# Antibody substitutions at a helical face of ClpS

The target is the ATP-dependent Clp protease adapter protein ClpS from Alkalispirochaeta: MGRTESPDRAVDRAIRELVQEPKRYRVILHNDNYTTMDFVVEVLRLVFHKSPVESHAIMMKIHKTGQGIVGVYSYDIAATRAARTRSLAKEGGYPLKCTIEEVS

The starting binder is an antibody Fv: VH: QVQLVQSGSELKKPGASVKVSCKASGYTFTKHSLNWVRQAPGQGLEWMGWISTFFGEATYAQGFTGRFVFSLDTSVSTAYLQISSLKAEDTAVYYCAREGQLNWRDSSYYYYLPVWGQGTTVTVSS VL: DIQMTQSPSTLSASVGDRVTITCRASQSIDDWLAWYQQKPGKAPKLLIYKASTLQSGVPSRFSGSGSGTEFTLTISSLQPDDFATYYCQQNWYDPSTFGQGTKLEIK

In silico complex, binder last:
């Protein structure tokens, strides 16, 4: 541990870092006939930290196309925000569906 | 009639705390979030942040992340602004303002402030 | 942060005049611009949202135009009730920001 890293070990370390690059996950909100647009916008602003213009654009996409990508995050962040969204929807009595999927 | 009524003026010394109330009436309190806006004497309007009346959680503009706390009591349809460790520069009129109702044809209306409280003057003097 | 710059800072005009107040954004905000009127000792009042849409109950002599970075508020025939300070506001990105204000005074 007290020695300068050799070129071969530097290459190995760089390869390991590339192989270990964190997987990314997209969070998706899905349209339904009961969840209000107001609620969706509030979730986007509060949980996902979206600006007003971003919240409006995503909400309109969900409404128009049936779903919308909210963001792309590491697994831990995506799972936490999805879980928070589902919890808020349950408390509000809304069937809002929030899913995550791996980006490849 | 949709209305926001704020508590009366406050005269405070530096280091004290103040809690401004904003009571809503004429609409369903939890369906419209509130913004707080500051106006120092002779100055323009400054957005402080907003609080979700759906969830009871606040977002603060960067200059307001320390001594300023937004809170709610939904049982009495009232929002609060608390300022701790008051400084002379906190002297201002503080407004609560309700966000517009979301309209799908004109959903951006939601982000503007059609309803304002009358303002609460907080004066901090040594 | 998006800076909102109003001009002029003070405008003197007479009843019946057509007046124009401008607001410039430091970056594009599309049409996410509101105009407010404030009289001394009173809360601001929403006049226009989405750059050009008149709020309910606001007289039709008020109009707004523009998109992107340049916006105008126009009063087609100034009335005594219109002497006030006017603010623009963007709500495109947080933090929301107001212009510094334009004081409209009687000549």
């Amino acid at each position: 541990m007290g020695r300068t890293e050799s070129p071969d070990r530097a290459v190995d370390r760089a390869i390991r870092e590339l192989v270990q690059e964190p997987k990314r996950y997209r969070v998706i909100l899905h349209n339904d006939n009961y969840t209000t647009m107001d609620f969706v916008v509030e979730v986007l602003r509060l949980v996902f930290h979206k600006s007003p213009v971003e919240s409006h654009a995503i909400m309109m996409k969900i409404h128009k196309t049936g779903q919308g990508i909210v963001g792309v995050y590491s697994y831990d962040i995506a799972a936490t925000r999805a879980a928070r969204t589902r919890s808020l929807a349950k408390e509000g009595g809304y069937p809002l569906k929030c899913t995550i999927e791996e980006v490849s | 009639q949709v209305q926001l009524v704020q508590s009366g003026s406050e005269l405070k010394k530096p280091g004290a705390s103040v809690k401004v109330s904003c009571k809503a009436s004429g609409y369903t309190f939890t369906k419209h979030s509130l913004n707080w806006v500051r106006q120092a004497p002779g100055q323009g309007l400054e957005w402080m942040g907003w609080i979700s009346t759906f969830f009871g959680e606040a977002t603060y503009a960067q200059g307001f992340t320390g001594r300023f706390v937004f809170s709610l009591d939904t049982s009495v349809s009232t929002a609060y602004l608390q300022i701790s460790s008051l400084k002379a520069e906190d002297t201002a009129v503080y407004y609560c303002a309700r966000e517009g109702q979301l309209n799908w044809r004109d959903s951006s209306y939601y982000y503007y402030l059609p309803v304002w409280g009358q303002g609460t003057t907080v004066t901090v003097s040594s | 942060d998006i800076q909102m710059t109003q001009s002029p800072s003070t405008l003197s005009a007479s009843v019946g005049d057509r007046v124009t107040i401008t607001c410039r954004a430091s970056q594009s905000i599309d049409d996410w611009l509101a105009w407010y009127q404030q009289k001394p000792g009173k809360a601001p009042k929403l006049l226009i949202y989405k750059a050009s849409t008149l709020q309910s109950g606001v007289p039709s002599r008020f109009s707004g135009s523009g998109s992107g970075t340049e916006f105008t508020l126009t009063i087609s025939s100034l009335q005594p009730d219109d002497f006030a300070t006017y603010y623009c506001q963007q709500n495109w990105y947080d933090p929301s920001t107001f212009g510094q204000g334009t004081k409209l005074e009687i000549k």

Binder residues carry H: for the heavy chain or L: for the light chain, and target residues have no prefix. Numbering runs sequentially along each chain, without an antibody numbering scheme. All structures and binding effects described here are computed predictions, and none has been measured.

The site is mostly helical. In the starting model, Glu42 accepts hydrogen bonds from H:Ser33, H:Ser52 and H:Tyr110, while Arg45 pairs with H:Glu99. CDR-H2 covers Phe39, Leu46 and Leu88 and reaches Arg84. CDR-H3 extends over Met37, Asp38, Val41, Met60 and His63, and the light chain meets Ser51, Pro52, Val53 and His56.

Each candidate is built on, and compared with, the best design so far, called the baseline.

## The Pro52 patch and the heavy-chain loops

Candidate 1 is L:p.Trp32Ala, and its predicted binding is weaker than that of the starting design. In CDR-L1, L:Trp32 spreads its indole across Pro52, Val53 and His56. Alanine leaves only a methyl group, and the complex can no longer be modelled reliably. Loss of that broad cover is the likely cause, and the tryptophan stays.

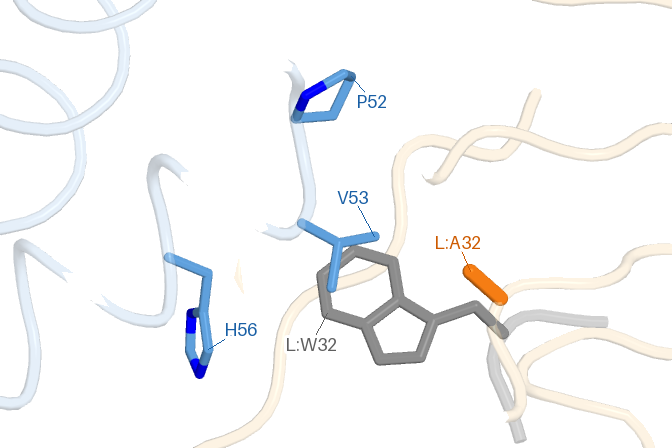
L:p.Trp32Ala beside Pro52, Val53 and His56, with the old side chain in gray, the new one in orange and target residues in blue. The close-ups each come from a single predicted structure, whose polar contacts are dashed; only those that persist from model to model count as bonds in the text.

Candidate 2, H:p.Glu57Gln/H:p.Leu102Thr/L:p.Trp92Met, scores above the baseline. H:Glu57 lies against Leu46 and forms a salt bridge with Arg84, whereas glutamine only grazes Leu46. H:Leu102 rests on Met37 and Asp38; threonine keeps the Met37 contact and hydrogen bonds to Asp38. L:Met92 sits against Val53, as the tryptophan does, and adds a hydrogen bond between their backbones.

Elsewhere, H:Tyr111 switches its hydrogen bond from the Pro52 backbone to Arg45, and the bonds from H:Ser107 to His56 and H:Tyr110 to Glu42 disappear. This comparison cannot assign the gain to any one substitution. All three enter the baseline.

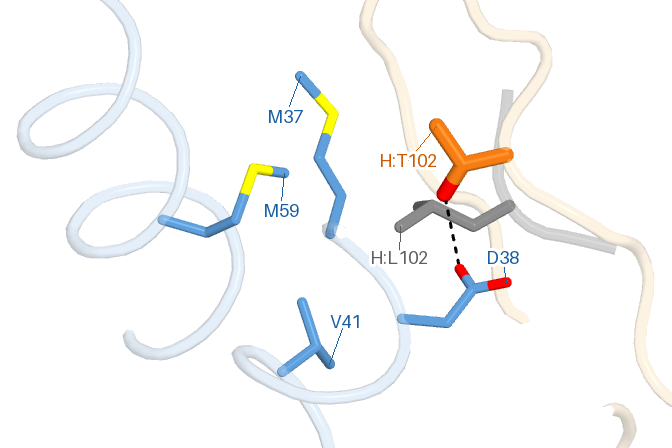
H:p.Leu102Thr with Met37, Asp38, Val41 and Met59.

With candidate 3, H:p.Phe54Arg, predicted binding is much stronger. The CDR-H2 phenylalanine contacts Phe39 and Gly92 but offers no charge to the neighbouring acids. Arginine still lies along Phe39, and its guanidinium forms salt bridges with Asp38 and Glu42. H:Gln57 also gains a hydrogen bond to Arg84. Adding complementary charge while retaining the Phe39 contact probably accounts for the large gain, and H:Arg54 is carried forward.

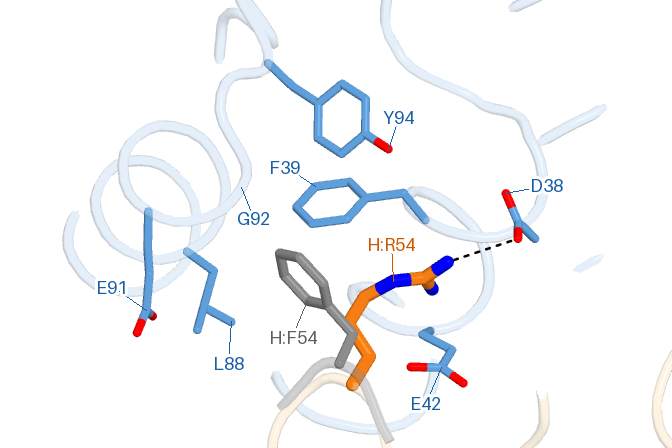
H:p.Phe54Arg among target residues including Asp38, Phe39 and Glu42.

## Around Glu42, Leu46 and Arg84

Candidate 4 combines H:p.Ser52Gly/H:p.Thr59Ser/H:p.Glu99Ser and scores about level with the baseline. Glycine gives up the H:Ser52 hydrogen bond to Glu42, H:Ser59 loses the threonine's faint touch on Leu46, and H:Ser99 cannot replace the salt bridge to Arg45. Glu42 also loses its hydrogen bond with H:Ser33 and its salt bridge with H:Arg54.

In return, H:Arg54 hydrogen bonds to Tyr94, and H:Thr102 regains contact with Met37. These may offset the losses, as may removing an acid that starts out close to Glu42. The substitutions are not kept.

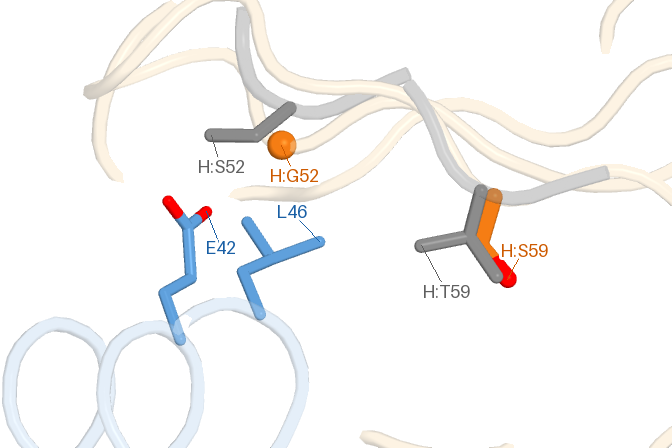
H:p.Ser52Gly/H:p.Thr59Ser near Glu42 and Leu46.

Candidate 5, H:p.Gln57Trp, is computed to be unfavorable. In the baseline, glutamine rests against Leu46 and hydrogen bonds to Arg84. Tryptophan reaches more of the target, touching Leu46, Val47, Arg84 and Leu88, but lacks that bond. This suggests that Arg84 is better served by a polar partner than by extra hydrophobic cover. Glutamine remains.

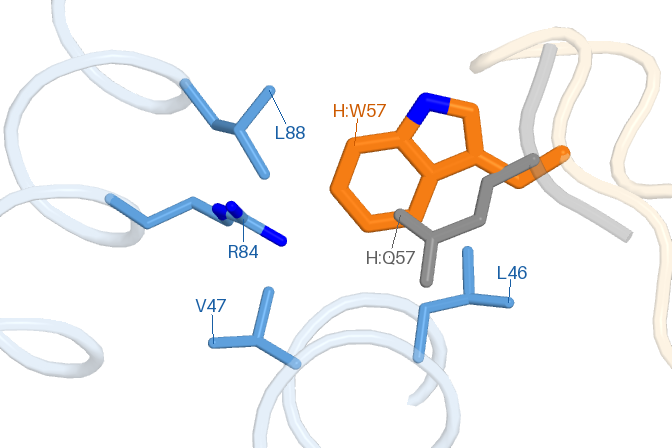
H:p.Gln57Trp with Leu46, Val47, Arg84 and Leu88.

## The light-chain side and the centre of the site

For candidate 6, L:p.Trp32Asn, predicted binding is weaker. Asparagine reaches Val53 but loses the indole's contacts with Pro52 and His56. CDR-L3 also rearranges: L:Met92 trades its backbone bond with Val53 for one to Ser51, L:Asp94 shifts from Pro52 to Ser51, and L:Tyr93 leaves Val53. Together with the alanine result, this suggests that the patch needs a broad side chain, which may also steady the neighbouring loop. L:Trp32 is retained.

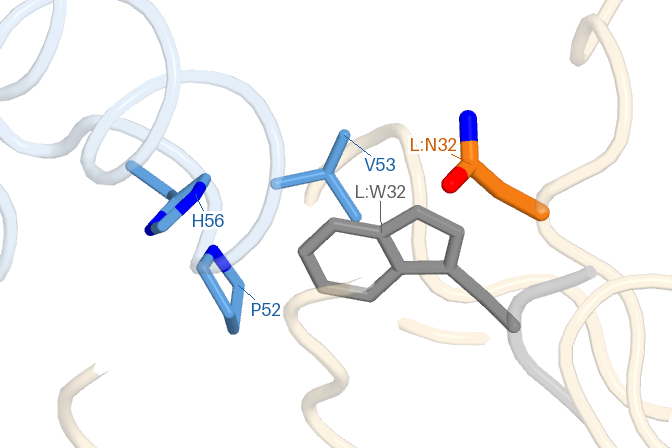
L:p.Trp32Asn beside Pro52, Val53 and His56.

Candidate 7, H:p.Gln57Trp/H:p.Tyr110Lys/L:p.Asp94Trp, scores far below the baseline. It replaces the glutamine bonded to Arg84, puts a charge where H:Tyr110 covers the nonpolar Val41, and adds bulk where L:Asp94 meets Pro52. No dependable binding arrangement emerges, so the new contacts are unknown. H:Trp57 is already computed to be unfavorable alone, but the shares of the other substitutions cannot be separated. None is kept.

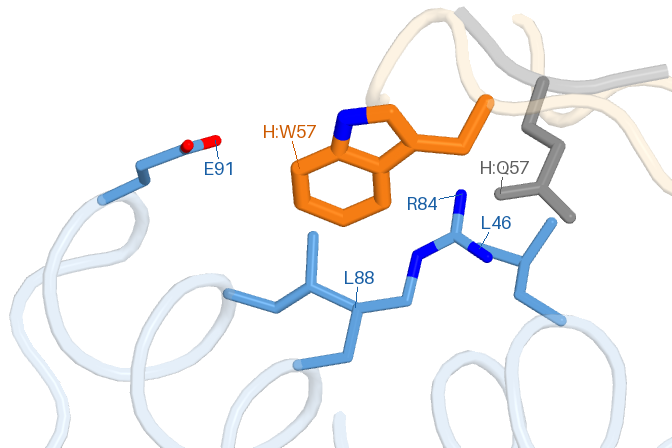
H:p.Gln57Trp near Leu46, Arg84, Leu88 and Glu91.

Candidate 8 brings H:p.Ser52Lys/H:p.Ser107Trp/H:p.Tyr111Lys, and predicted binding is much weaker. In the baseline, H:Ser52 bonds to Glu42, H:Ser107 brushes His56, and H:Tyr111 lies against Pro52 and Arg45, hydrogen bonding to the latter. The variant's placement on ClpS is too uncertain to read contacts from. H:Lys52 may be too long despite its complementary charge, and H:Lys111 may repel Arg45, but neither is tested alone. The baseline stands.

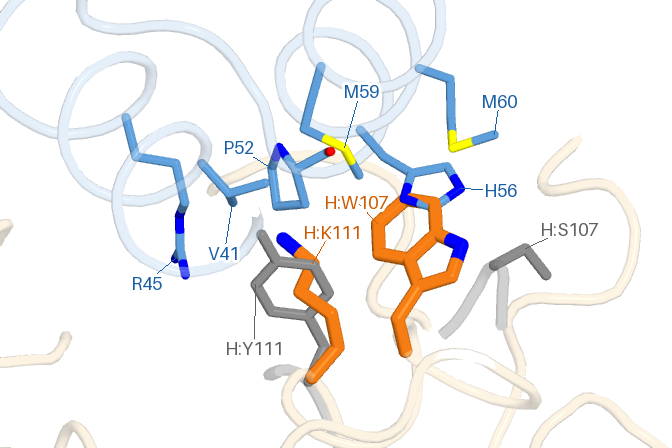
H:p.Ser107Trp/H:p.Tyr111Lys superimposed on the baseline pose, near Arg45, Pro52, His56 and Met60.

Candidate 9, L:p.Asp94Phe, is computed to be strongly unfavorable. The CDR-L3 aspartate sits against Pro52, while the larger phenylalanine only skims it. That modest change does not explain so large a drop. An aromatic ring may fit this loop poorly, which would also be consistent with L:Trp94 in candidate 7. Aspartate stays.

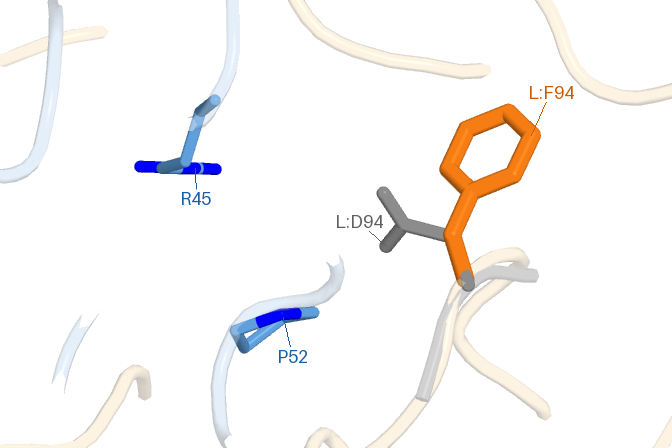
L:p.Asp94Phe beside Arg45 and Pro52.

Candidate 10, L:p.Met92Trp, restores the starting residue and scores below the baseline. Both residues contact Val53 and make the same backbone hydrogen bond with it, so the contacts offer no explanation. The comparison does isolate one part of candidate 2: in the present background, the predictions prefer methionine, which is kept.

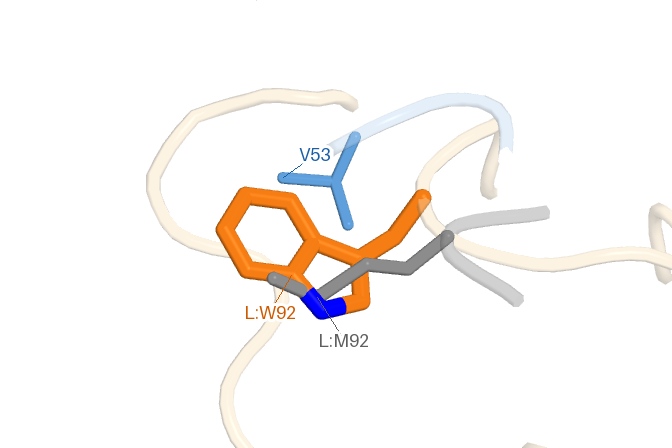
L:p.Met92Trp next to Val53.

## CDR-H3 and the surface around Asp38 and Glu42

With candidate 11, H:p.Tyr111Leu, predicted binding is essentially unchanged. Leucine keeps the Pro52 contact but loses the tyrosine's packing and hydrogen bond with Arg45. The H:Glu99 salt bridge to Arg45 also goes, while H:Arg54 gains packing against Asp38. As in candidate 4, Arg45 contacts are lost without a clear net cost, suggesting that they contribute little or are easily compensated. The baseline keeps tyrosine.

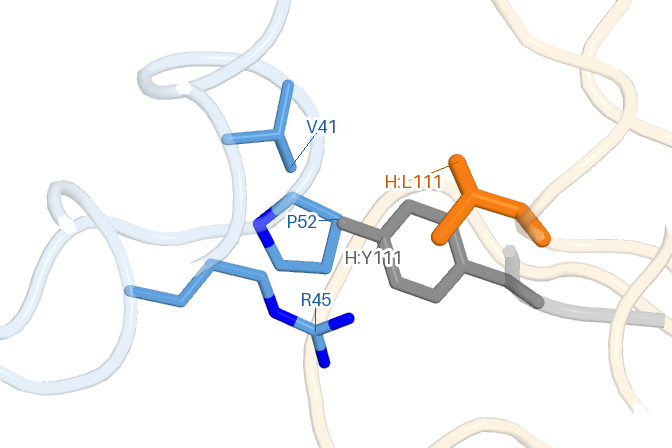
H:p.Tyr111Leu with Val41, Arg45 and Pro52.

Candidate 12, H:p.Ser33Arg/H:p.Arg54Phe/L:p.Met92Trp, scores far below the baseline. It removes the arginine that bridges Asp38 and Glu42 and the methionine beside Val53, each favored in a single-substitution comparison. It also puts a long side chain where H:Ser33 hydrogen bonds to Glu42. The resulting complex is too uncertain to interpret. H:Arg33 evidently does not make up for the reversions, though its own effect is unknown, and the set is dropped.

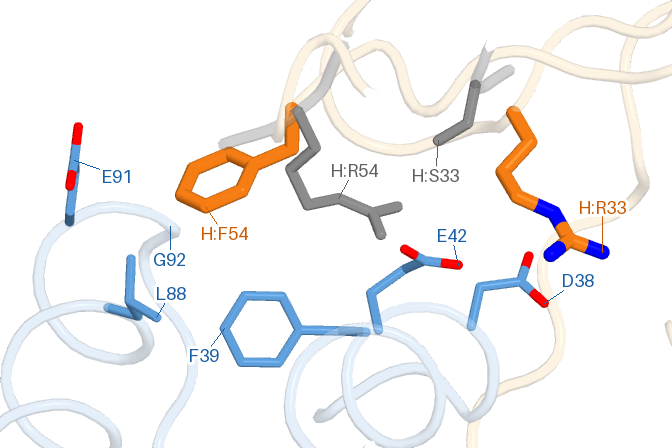
H:p.Arg54Phe/H:p.Ser33Arg near Asp38, Phe39 and Glu42.

For candidate 13, H:p.Ser52Tyr, predicted binding is much weaker. Serine offers Glu42 a hydroxyl close to the CDR-H2 backbone; tyrosine carries its hydroxyl beyond a large ring and yields no trustworthy model of the complex. Glycine here belongs to a level-scoring combination and lysine to a much lower-scoring one, so limited room is a likelier explanation than the lost hydrogen bond alone. Serine remains.

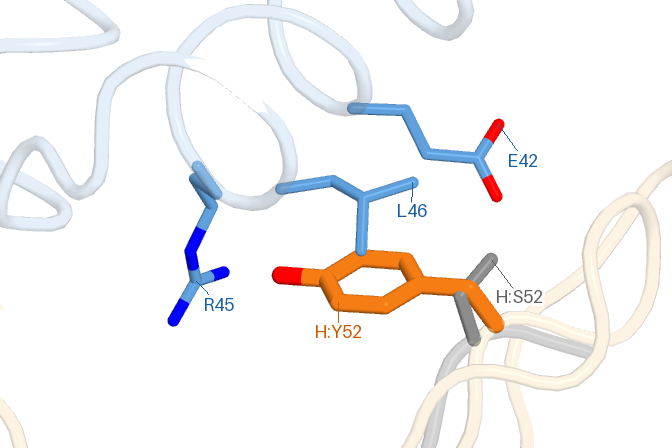
H:p.Ser52Tyr with Glu42, Arg45 and Leu46.

Candidate 14, H:p.Thr102Leu, restores the starting residue and is computed to be favorable. Although threonine bonds to Asp38 in candidate 2, it has no consistent target contact in the current baseline. Leucine reaches Met37 and Asp38 again, while H:Tyr111 gives up packing against Arg45 to lie against His56 and hydrogen bond to it.

The longer nonpolar side chain probably fills this spot better, perhaps especially now that H:Arg54 gives Asp38 a charged partner. A substitution accepted as part of a group is therefore worth retesting alone. H:Leu102 joins the baseline.

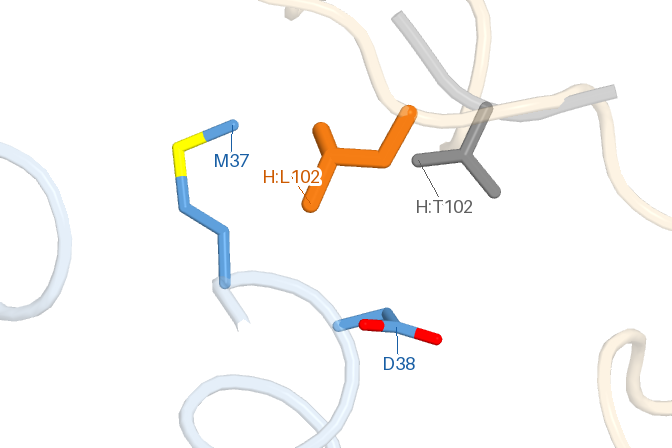
H:p.Thr102Leu beside Met37 and Asp38.

Candidate 15, H:p.Phe55His/H:p.Leu102Pro/L:p.Asp94Leu, scores far below this baseline. H:Phe55 nestles among Phe39, Glu42, Leu46 and Leu88, a mostly hydrophobic setting that may suit the more polar histidine poorly. Proline removes the leucine lying on Met37 and Asp38 and constrains the CDR-H3 backbone, while L:Leu94 replaces the aspartate at Pro52. The variant cannot be placed reliably on the target, and no single cause can be picked out. None of these substitutions is kept.

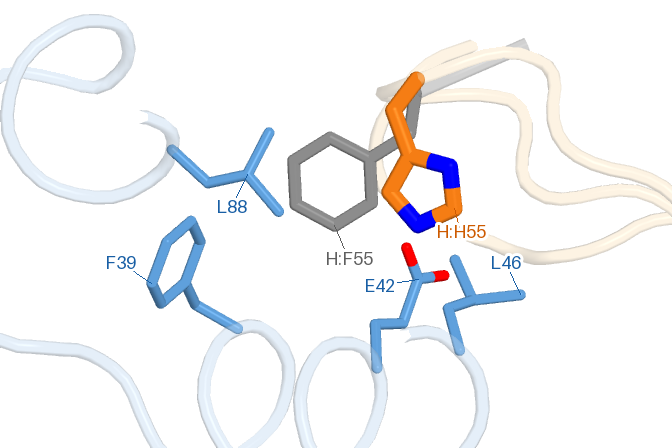
H:p.Phe55His superimposed on the baseline pose, with Phe39, Glu42, Leu46 and Leu88.

## The interface as a whole

The best design overall is candidate 14, whose predicted binding is much stronger than that of the starting Fv and whose interface is modelled with confidence. Its net substitutions are H:p.Phe54Arg/H:p.Glu57Gln/L:p.Trp92Met.

Its sequence is: VH: QVQLVQSGSELKKPGASVKVSCKASGYTFTKHSLNWVRQAPGQGLEWMGWISTRFGQATYAQGFTGRFVFSLDTSVSTAYLQISSLKAEDTAVYYCAREGQLNWRDSSYYYYLPVWGQGTTVTVSS VL: DIQMTQSPSTLSASVGDRVTITCRASQSIDDWLAWYQQKPGKAPKLLIYKASTLQSGVPSRFSGSGSGTEFTLTISSLQPDDFATYYCQQNMYDPSTFGQGTKLEIK

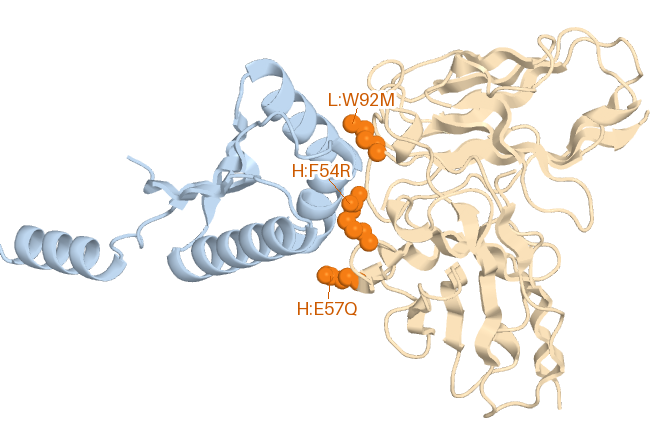
The final complex, with ClpS in pale blue, the Fv in pale orange and side chains that differ from the start as orange spheres.

Most clearly, the predictions favor arginine at H:54, where it pairs with Asp38 and Glu42 while lying against Phe39. Around Glu42 they favor a small residue at H:52, whose serine joins H:Ser33 in donating hydrogen bonds. At H:57, polar glutamine is preferred to tryptophan beside Arg84, although it is never compared with glutamate in isolation.

On the surrounding surface, they favor leucine over threonine at H:102 against Met37, a broad indole at L:32 across Pro52, Val53 and His56, and methionine over tryptophan at L:92. H:Trp50, H:Phe55, H:Trp104, H:Tyr110 and L:Tyr93 supply further aromatic cover in the model, though none is tested alone. H:111 accepts either tyrosine or leucine against Pro52.

The predictions argue against adding bulk at H:52, shrinking L:Trp32, and replacing L:Asp94 with an aromatic residue. On this face of ClpS, they favor side chains that match the local charge and available room over those that simply add surface.